The target was a GCN5 family acetyltransferase from an unclassified Actinomyces, or possibly one domain of it: MIVLELEFLQRSDECSSPYPCIENFDERWWNDDCHFRDLADSGDEFDFIQLRGGGEILGRAMLSDAQPGDHYVGAPLEMWGKEICFFEIRQDRRRYGYGTEFIRMLCKHYCGSPLFAYAIDEATEFWTSLGWNRYDVIESERGSFSPLFLYQNKPKI

The starting design was a minibinder of 93 residues: MTREKLFRDVIAVLKGLFKEEPEAFEELKEELEEELEEADEEYGLDDKEWALALQKIALELFRKYIPEGLSVMYYDAGINTIMRLARNFRRQN

Predicted structure:
């Protein structure tokens, strides 16, 4: 049984990625300094997270405090939650259920805060498998807005 | 936030997505500038309408020029970033 842990990373330099450059993650997203420089210019604050287990990095996530978009039919539009902006399980470790466990651990860590993500195409299958609520925009806007997946994450008594 | 900053931020996301295909990026950027200017001139867009037009046109052009071989996770994240930038702009204006 592998013990899984969340690791929270801090940027040492506003213009550099806090994520180490390693194989089996998409470096164009996690290690592009231009991208992270643009994030620093945005003024948004992010949580930079890795999932660790068995002496290796198994997953990565980047989260931000946000409200869900206002174009989604039936979605709760006035709440704040944690947007999962980027999420990737190590490419050679995807059949072991680490994605599901990573999300469960994030929900526990941010207990009381809704979590949400946007996904298109094959990416929607993961969020659907978690049982998260899906919201769509009206048909005429579908090219401009990805489906929203939301979990209320209410504290348990 | 200004229209110029939102435009620059959206362009920066697209440039990153097209890092390996800079010619496609430049064509996309030209078309985006032209279509957005035309929409603004024709309809007189306020800031919220302008940000929605920018998002719509950017994503339509992204789909037109999308490079082969990008993982779904990577272009999905880029689309979601553009949506977030435009959303934040609309909330501030």

The site combined helix, strand and loop residues of the target, and the binder met it mainly through helix 4. Near the start of that helix, the binder faced the target's R28, W29 and F86. The middle lay against the target's Y118 to D121, along with F145 and S146, and the far end brought arginines up to the target's acidic D44 and E83. Binder helix 3 added contacts with the target's H71 and its G143 to F145 loop.

All structures and binding changes described here came from a computer model assessing predicted interfaces, and none was measured. Each candidate carried one mutation in the binder and was compared with the parent, meaning the best design up to that point.

The first candidate carried Y74->K, in helix 4, where the tyrosine had rested against the target's R28 and W29. The mutation was predicted to destabilize the complex strongly, and the starting design remained the parent. No reliable binding pose emerged, so there were no new contacts to inspect. A plausible reading is that lysine gave up nonpolar packing while bringing a positive charge close to the already positive R28.

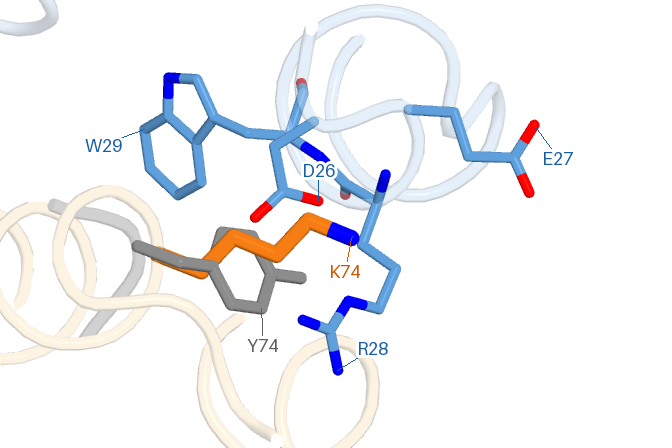
Y74->K laid onto the earlier design's pose near the target's D26, R28 and W29, with the old side chain in gray, the new one in orange and target residues in blue. The close-ups each come from a single predicted structure, whose polar contacts are dashed; the text goes by what most predictions agree on, which may be fewer bonds.

Farther along helix 4, R84->L replaced an arginine that formed a salt bridge with the target's D44. A large predicted destabilization followed, and the model could not place the binder with confidence. Leucine suits a helix well, but it is shorter than arginine and can neither pair with a carboxylate nor donate a side-chain hydrogen bond. The acidic D44 had probably lost a partner that mattered.

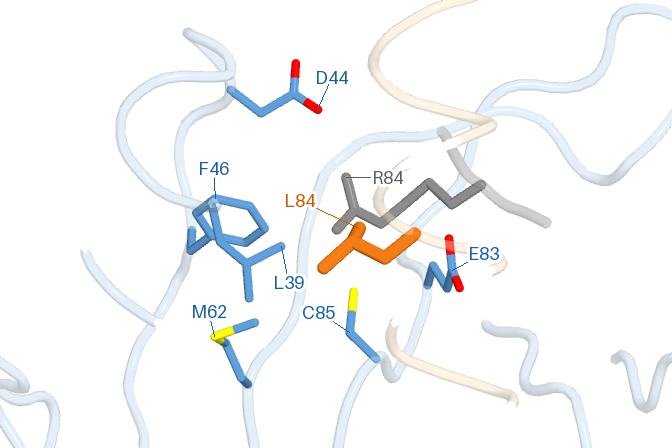
R84->L, with the target's D44, F46 and E83 among the residues drawn.

M73->F changed a residue near the start of helix 4 that only grazed the target's F87 and E88. This mutation was predicted to stabilize the complex, and the candidate became the parent. The phenylalanine settled against the target's D26, W29, W30, F86, F87 and E88. Its broad, rigid ring apparently filled an aromatic pocket that the flexible methionine had left mostly unused. Burying such a ring among tryptophans and phenylalanines shields nonpolar surface from water on both partners.

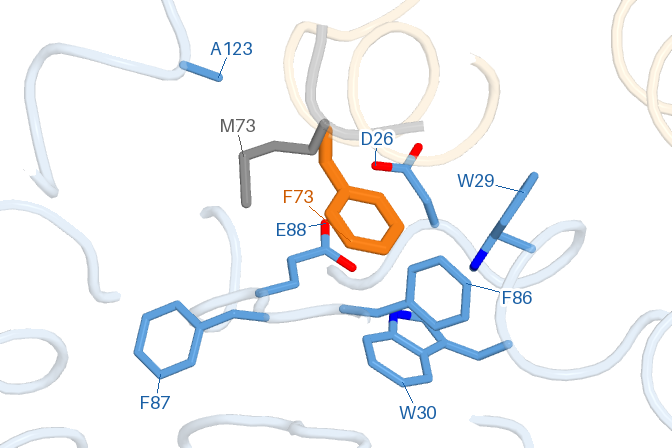
M73->F beside the target's D26, W29, W30, F86, F87 and E88.

On this new parent, F73->I exchanged the ring lying among the target's W29, W30, F86 and F87 for a branched aliphatic side chain. The complex was predicted to be much less stable, so phenylalanine stayed. Isoleucine touched only F86 and E88 and no longer reached either tryptophan. It is hydrophobic, but its bulk sits close to the backbone, which suggested that the pocket called for reach and shape as well as nonpolar character.

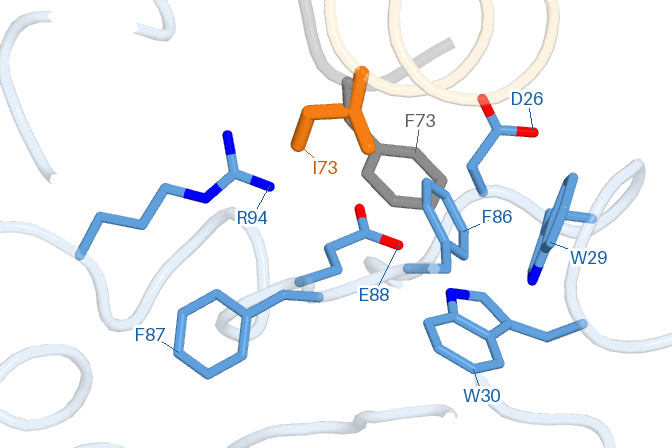
F73->I, shown with the target's W29, W30, F86 and E88.

F73->Y added a hydroxyl to the same ring, which in the parent contacted the target's aromatic cluster together with D26 and E88. In the prediction, this sharply destabilized the complex. The binder adopted a different pose, and the tyrosine packed only on W29. The pocket may have offered neither room nor a hydrogen-bond partner for the hydroxyl. A substitution that looks conservative in a sequence can be drastic when the tip of the side chain is enclosed.

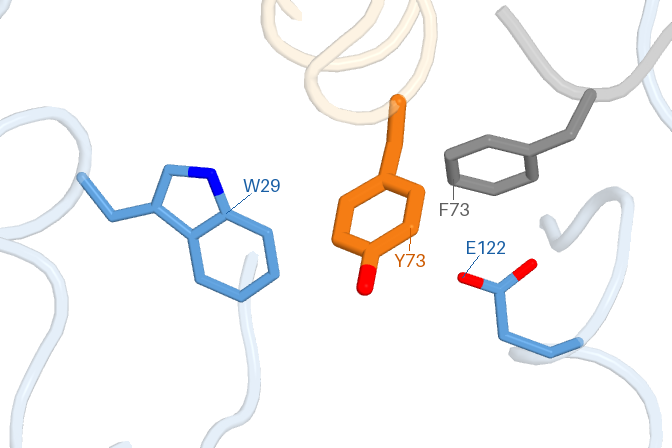
F73->Y near the target's W29 and E122, with the old binder laid onto the new pose.

One helical turn away, A77->F enlarged a binder alanine that sat against the target's W29 and F86. The predicted result was a heavy loss of stability. The phenylalanine kept those neighbors and also reached the target's H35 and C85, so the added contacts did not account for the outcome. One possibility is crowding: where a methyl group already meets the target, a ring could hold the helix away from its best fit.

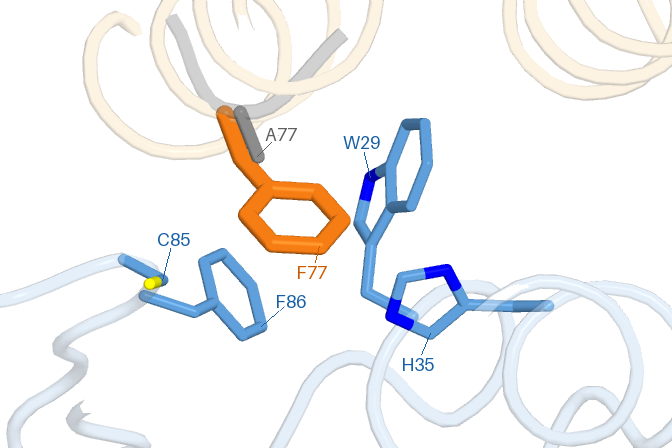
A77->F among the target's W29, H35, C85 and F86.

With F73->L, leucine took the place of the ring that packed on the target's W29, W30, F86 and their neighbors. This was predicted to destabilize the complex, though less severely than isoleucine or tyrosine had. Leucine made only glancing contact with the target's F87, R94 and A123, and it probably left the pocket underfilled. Its greater comfort in a helix might explain why it fared better than isoleucine.

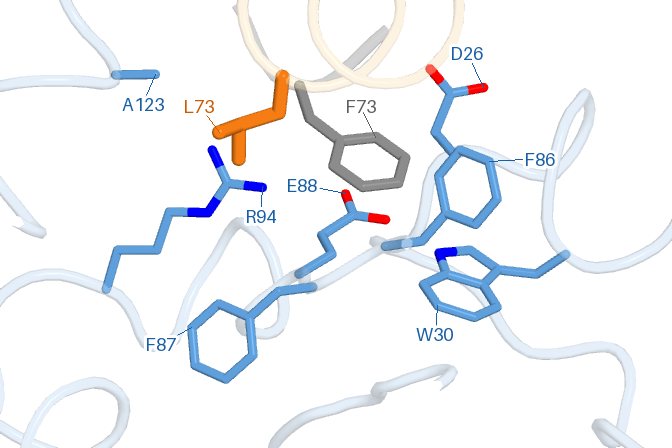
F73->L, with the target's W30, F86, F87, R94 and A123 in view.

In helix 3, K56->L altered a lysine that just brushed the target's S144. The model predicted a marked destabilization and found no dependable pose. So faint a contact did not explain so large an effect. The lysine may have contributed through its charge, since the target is acidic overall, or by supporting the binder's own structure, but neither idea was established.

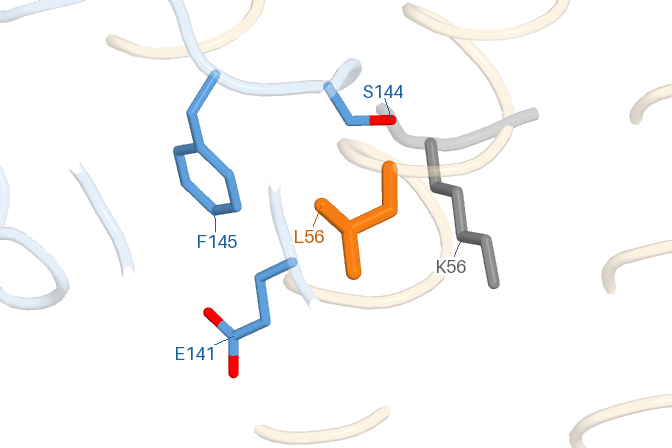
K56->L near the target's E141, S144 and F145.

F73->K put a flexible, charged side chain where the parent's ring met the target's aromatic residues and the acidic D26 and E88. The candidate formed a less stable complex in the prediction and was set aside. The pose changed, leaving the lysine in marginal contact with the target's I120 and E122. Although acids bordered the pocket, lysine did not pair with them. The benefit of phenylalanine seemed to lie in nonpolar packing, which a charge could not replace.

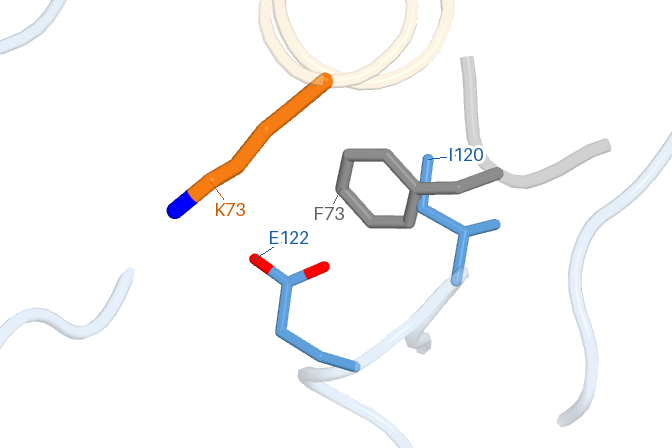
F73->K near the target's I120 and E122, with the old binder laid onto the new pose.

Y74->K was then tried on the parent containing F73, in which the tyrosine lay against the target's D26, R28 and W29. As before, the mutation was predicted to destabilize the complex greatly. This time a pose was obtained, but it differed from the parent's, and the lysine held no consistent contact with the target. Filling the neighboring pocket had not made lysine acceptable here, in keeping with the idea that a positive charge sat poorly beside R28.

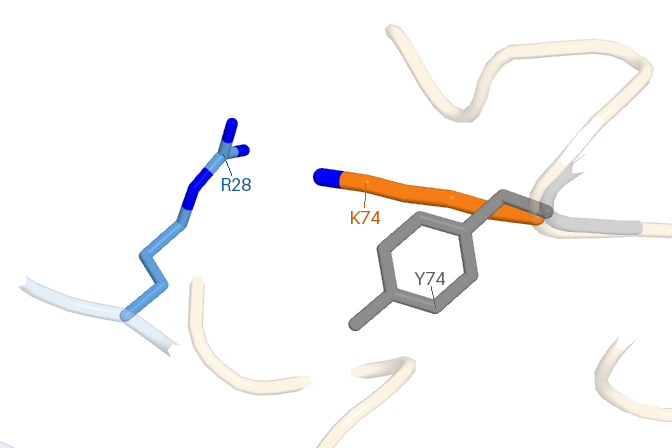
Y74->K near the target's R28, with the old binder laid onto the new pose.

In the middle of helix 4, M83->T shortened a methionine that packed on the target's Y118, F145 and S146. Predicted stability fell steeply, and no trustworthy pose was found. Methionine is long and flexible enough to mold itself against aromatic rings. Threonine is short, polar and branched near the backbone, so it probably could not span the distance to this patch.

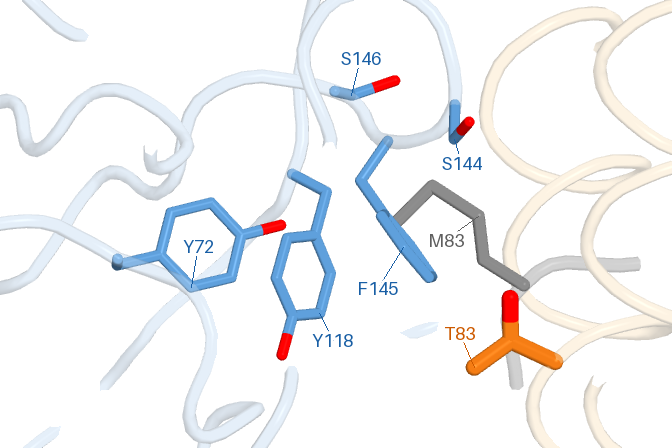
M83->T, drawn with the target's Y118, F145 and S146.

R87->N replaced a helix 4 arginine that made a salt bridge with the target's E83 and a hydrogen bond with its Y118. The change was predicted to be strongly destabilizing, and the binder's placement became uncertain. Asparagine can form hydrogen bonds, but it lacks the charge and length that had let arginine serve both partners. Polarity alone was apparently insufficient.

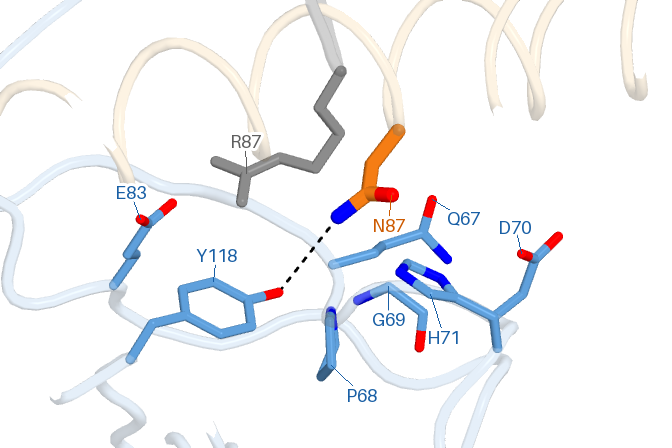
R87->N, with the target's Q67, E83 and Y118 among the residues shown.

In helix 1, D9->K reversed the charge of an aspartate that lay close to a like charge, the target's D38. The complex was predicted to lose a great deal of stability. The new lysine packed on the target's D41 and formed a salt bridge with it, while the binder's K56 gained packing on the target's S144. These favorable-looking contacts left the outcome unexplained. Exposed salt bridges often contribute little, and the aspartate may have had a role within the binder's own fold.

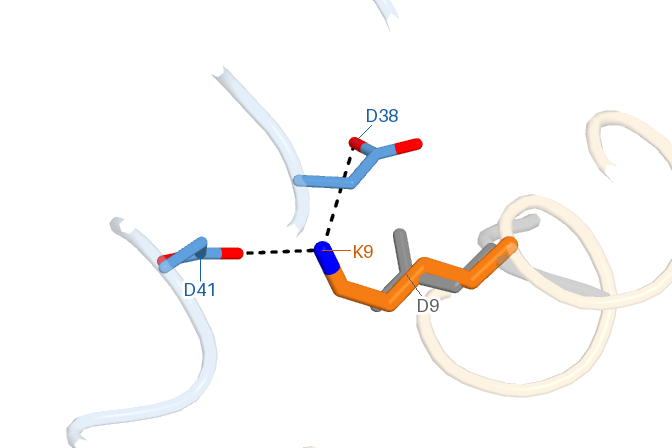
D9->K beside the target's D38 and D41.

Near the end of helix 4, R91->K kept the positive charge of an arginine that, in this parent, scarcely reached the target's D44. The mutation was predicted to destabilize the complex, and arginine was retained. Lysine packed on the target's Q67 and hydrogen-bonded to it, so the contacts again gave no clear reason for the loss. As with D9->K, a new polar interaction did not guarantee a better interface overall.

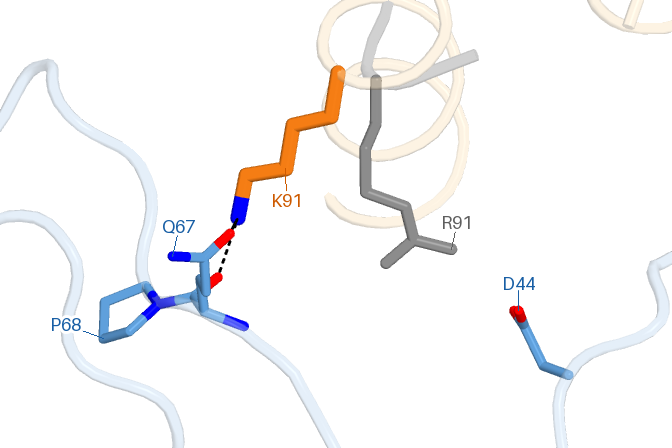
R91->K near the target's D44, Q67 and P68.

M83->G removed the side chain that lay across the target's Y118, F145 and S146. A severe destabilization was predicted, with no convincing pose. Glycine offers no side chain for packing and also tends to loosen a helix. Taken with the threonine result, this suggested that the position needed a side chain long enough to cover the aromatic patch.

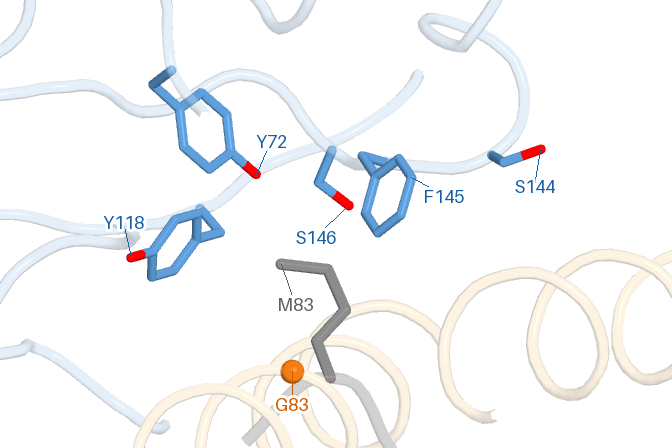
M83->G, shown with the target's Y118, F145 and S146.

Y74->M substituted a flexible, uncharged chain for the tyrosine that contacted the target's D26, R28 and W29. This was predicted to stabilize the complex, and the candidate replaced the parent. Methionine packed on D26 and R28 but no longer on W29, so the gain did not come from wider contact. An aromatic ring was evidently dispensable here. Methionine may have fitted more easily along the aliphatic part of R28, without the repulsion that the similarly slender lysine would bring.

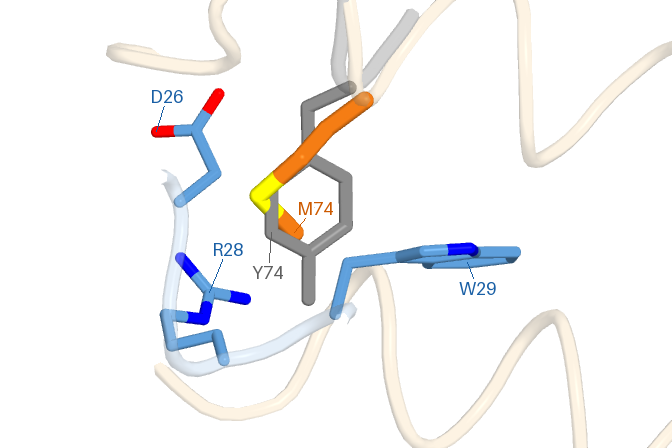
Y74->M beside the target's D26, R28 and W29.

The best design overall carried M73->F and Y74->M. It had a confidently modelled interface and was predicted to form a much more stable complex than the starting design.

Its sequence was: MTREKLFRDVIAVLKGLFKEEPEAFEELKEELEEELEEADEEYGLDDKEWALALQKIALELFRKYIPEGLSVFMYDAGINTIMRLARNFRRQN

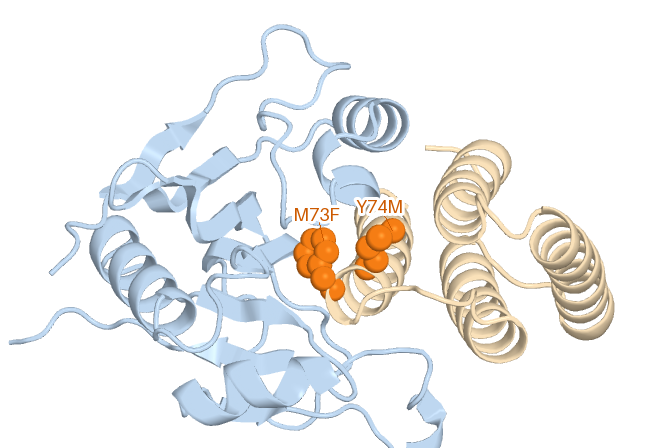
The whole final complex, with the target in pale blue, the binder in pale orange and the side chains changed by M73->F and Y74->M as orange spheres.

For this target, the predictions favored a binder whose helix 4 matched nonpolar side chains closely to the aromatic patches and arginines to the acids. At binder position 73 they favored phenylalanine, in the pocket formed by the target's W29, W30, F86 and F87, over every aliphatic, hydroxyl-bearing or charged alternative tried. Position 74 did best with uncharged methionine along the target's D26 and R28. Position 77 preferred small alanine against the target's W29 and F86, and position 83 preferred long methionine over its Y118 and F145.

On the polar side, the predictions favored keeping the binder's R84, which in the best design paired with the target's D44 and E83, and R87, which engaged the target's E83 and Y118. The binder's Q55, D76 and N80 supplied hydrogen bonds to the target's backbone, although their importance was not tested. The changes to avoid were lysine at binder position 74, a bulky ring at 77, short side chains at 83 and loss of either arginine. The predictions also favored leaving the binder's D9, K56 and R91 in place, even though their contacts looked weak or unfavorable.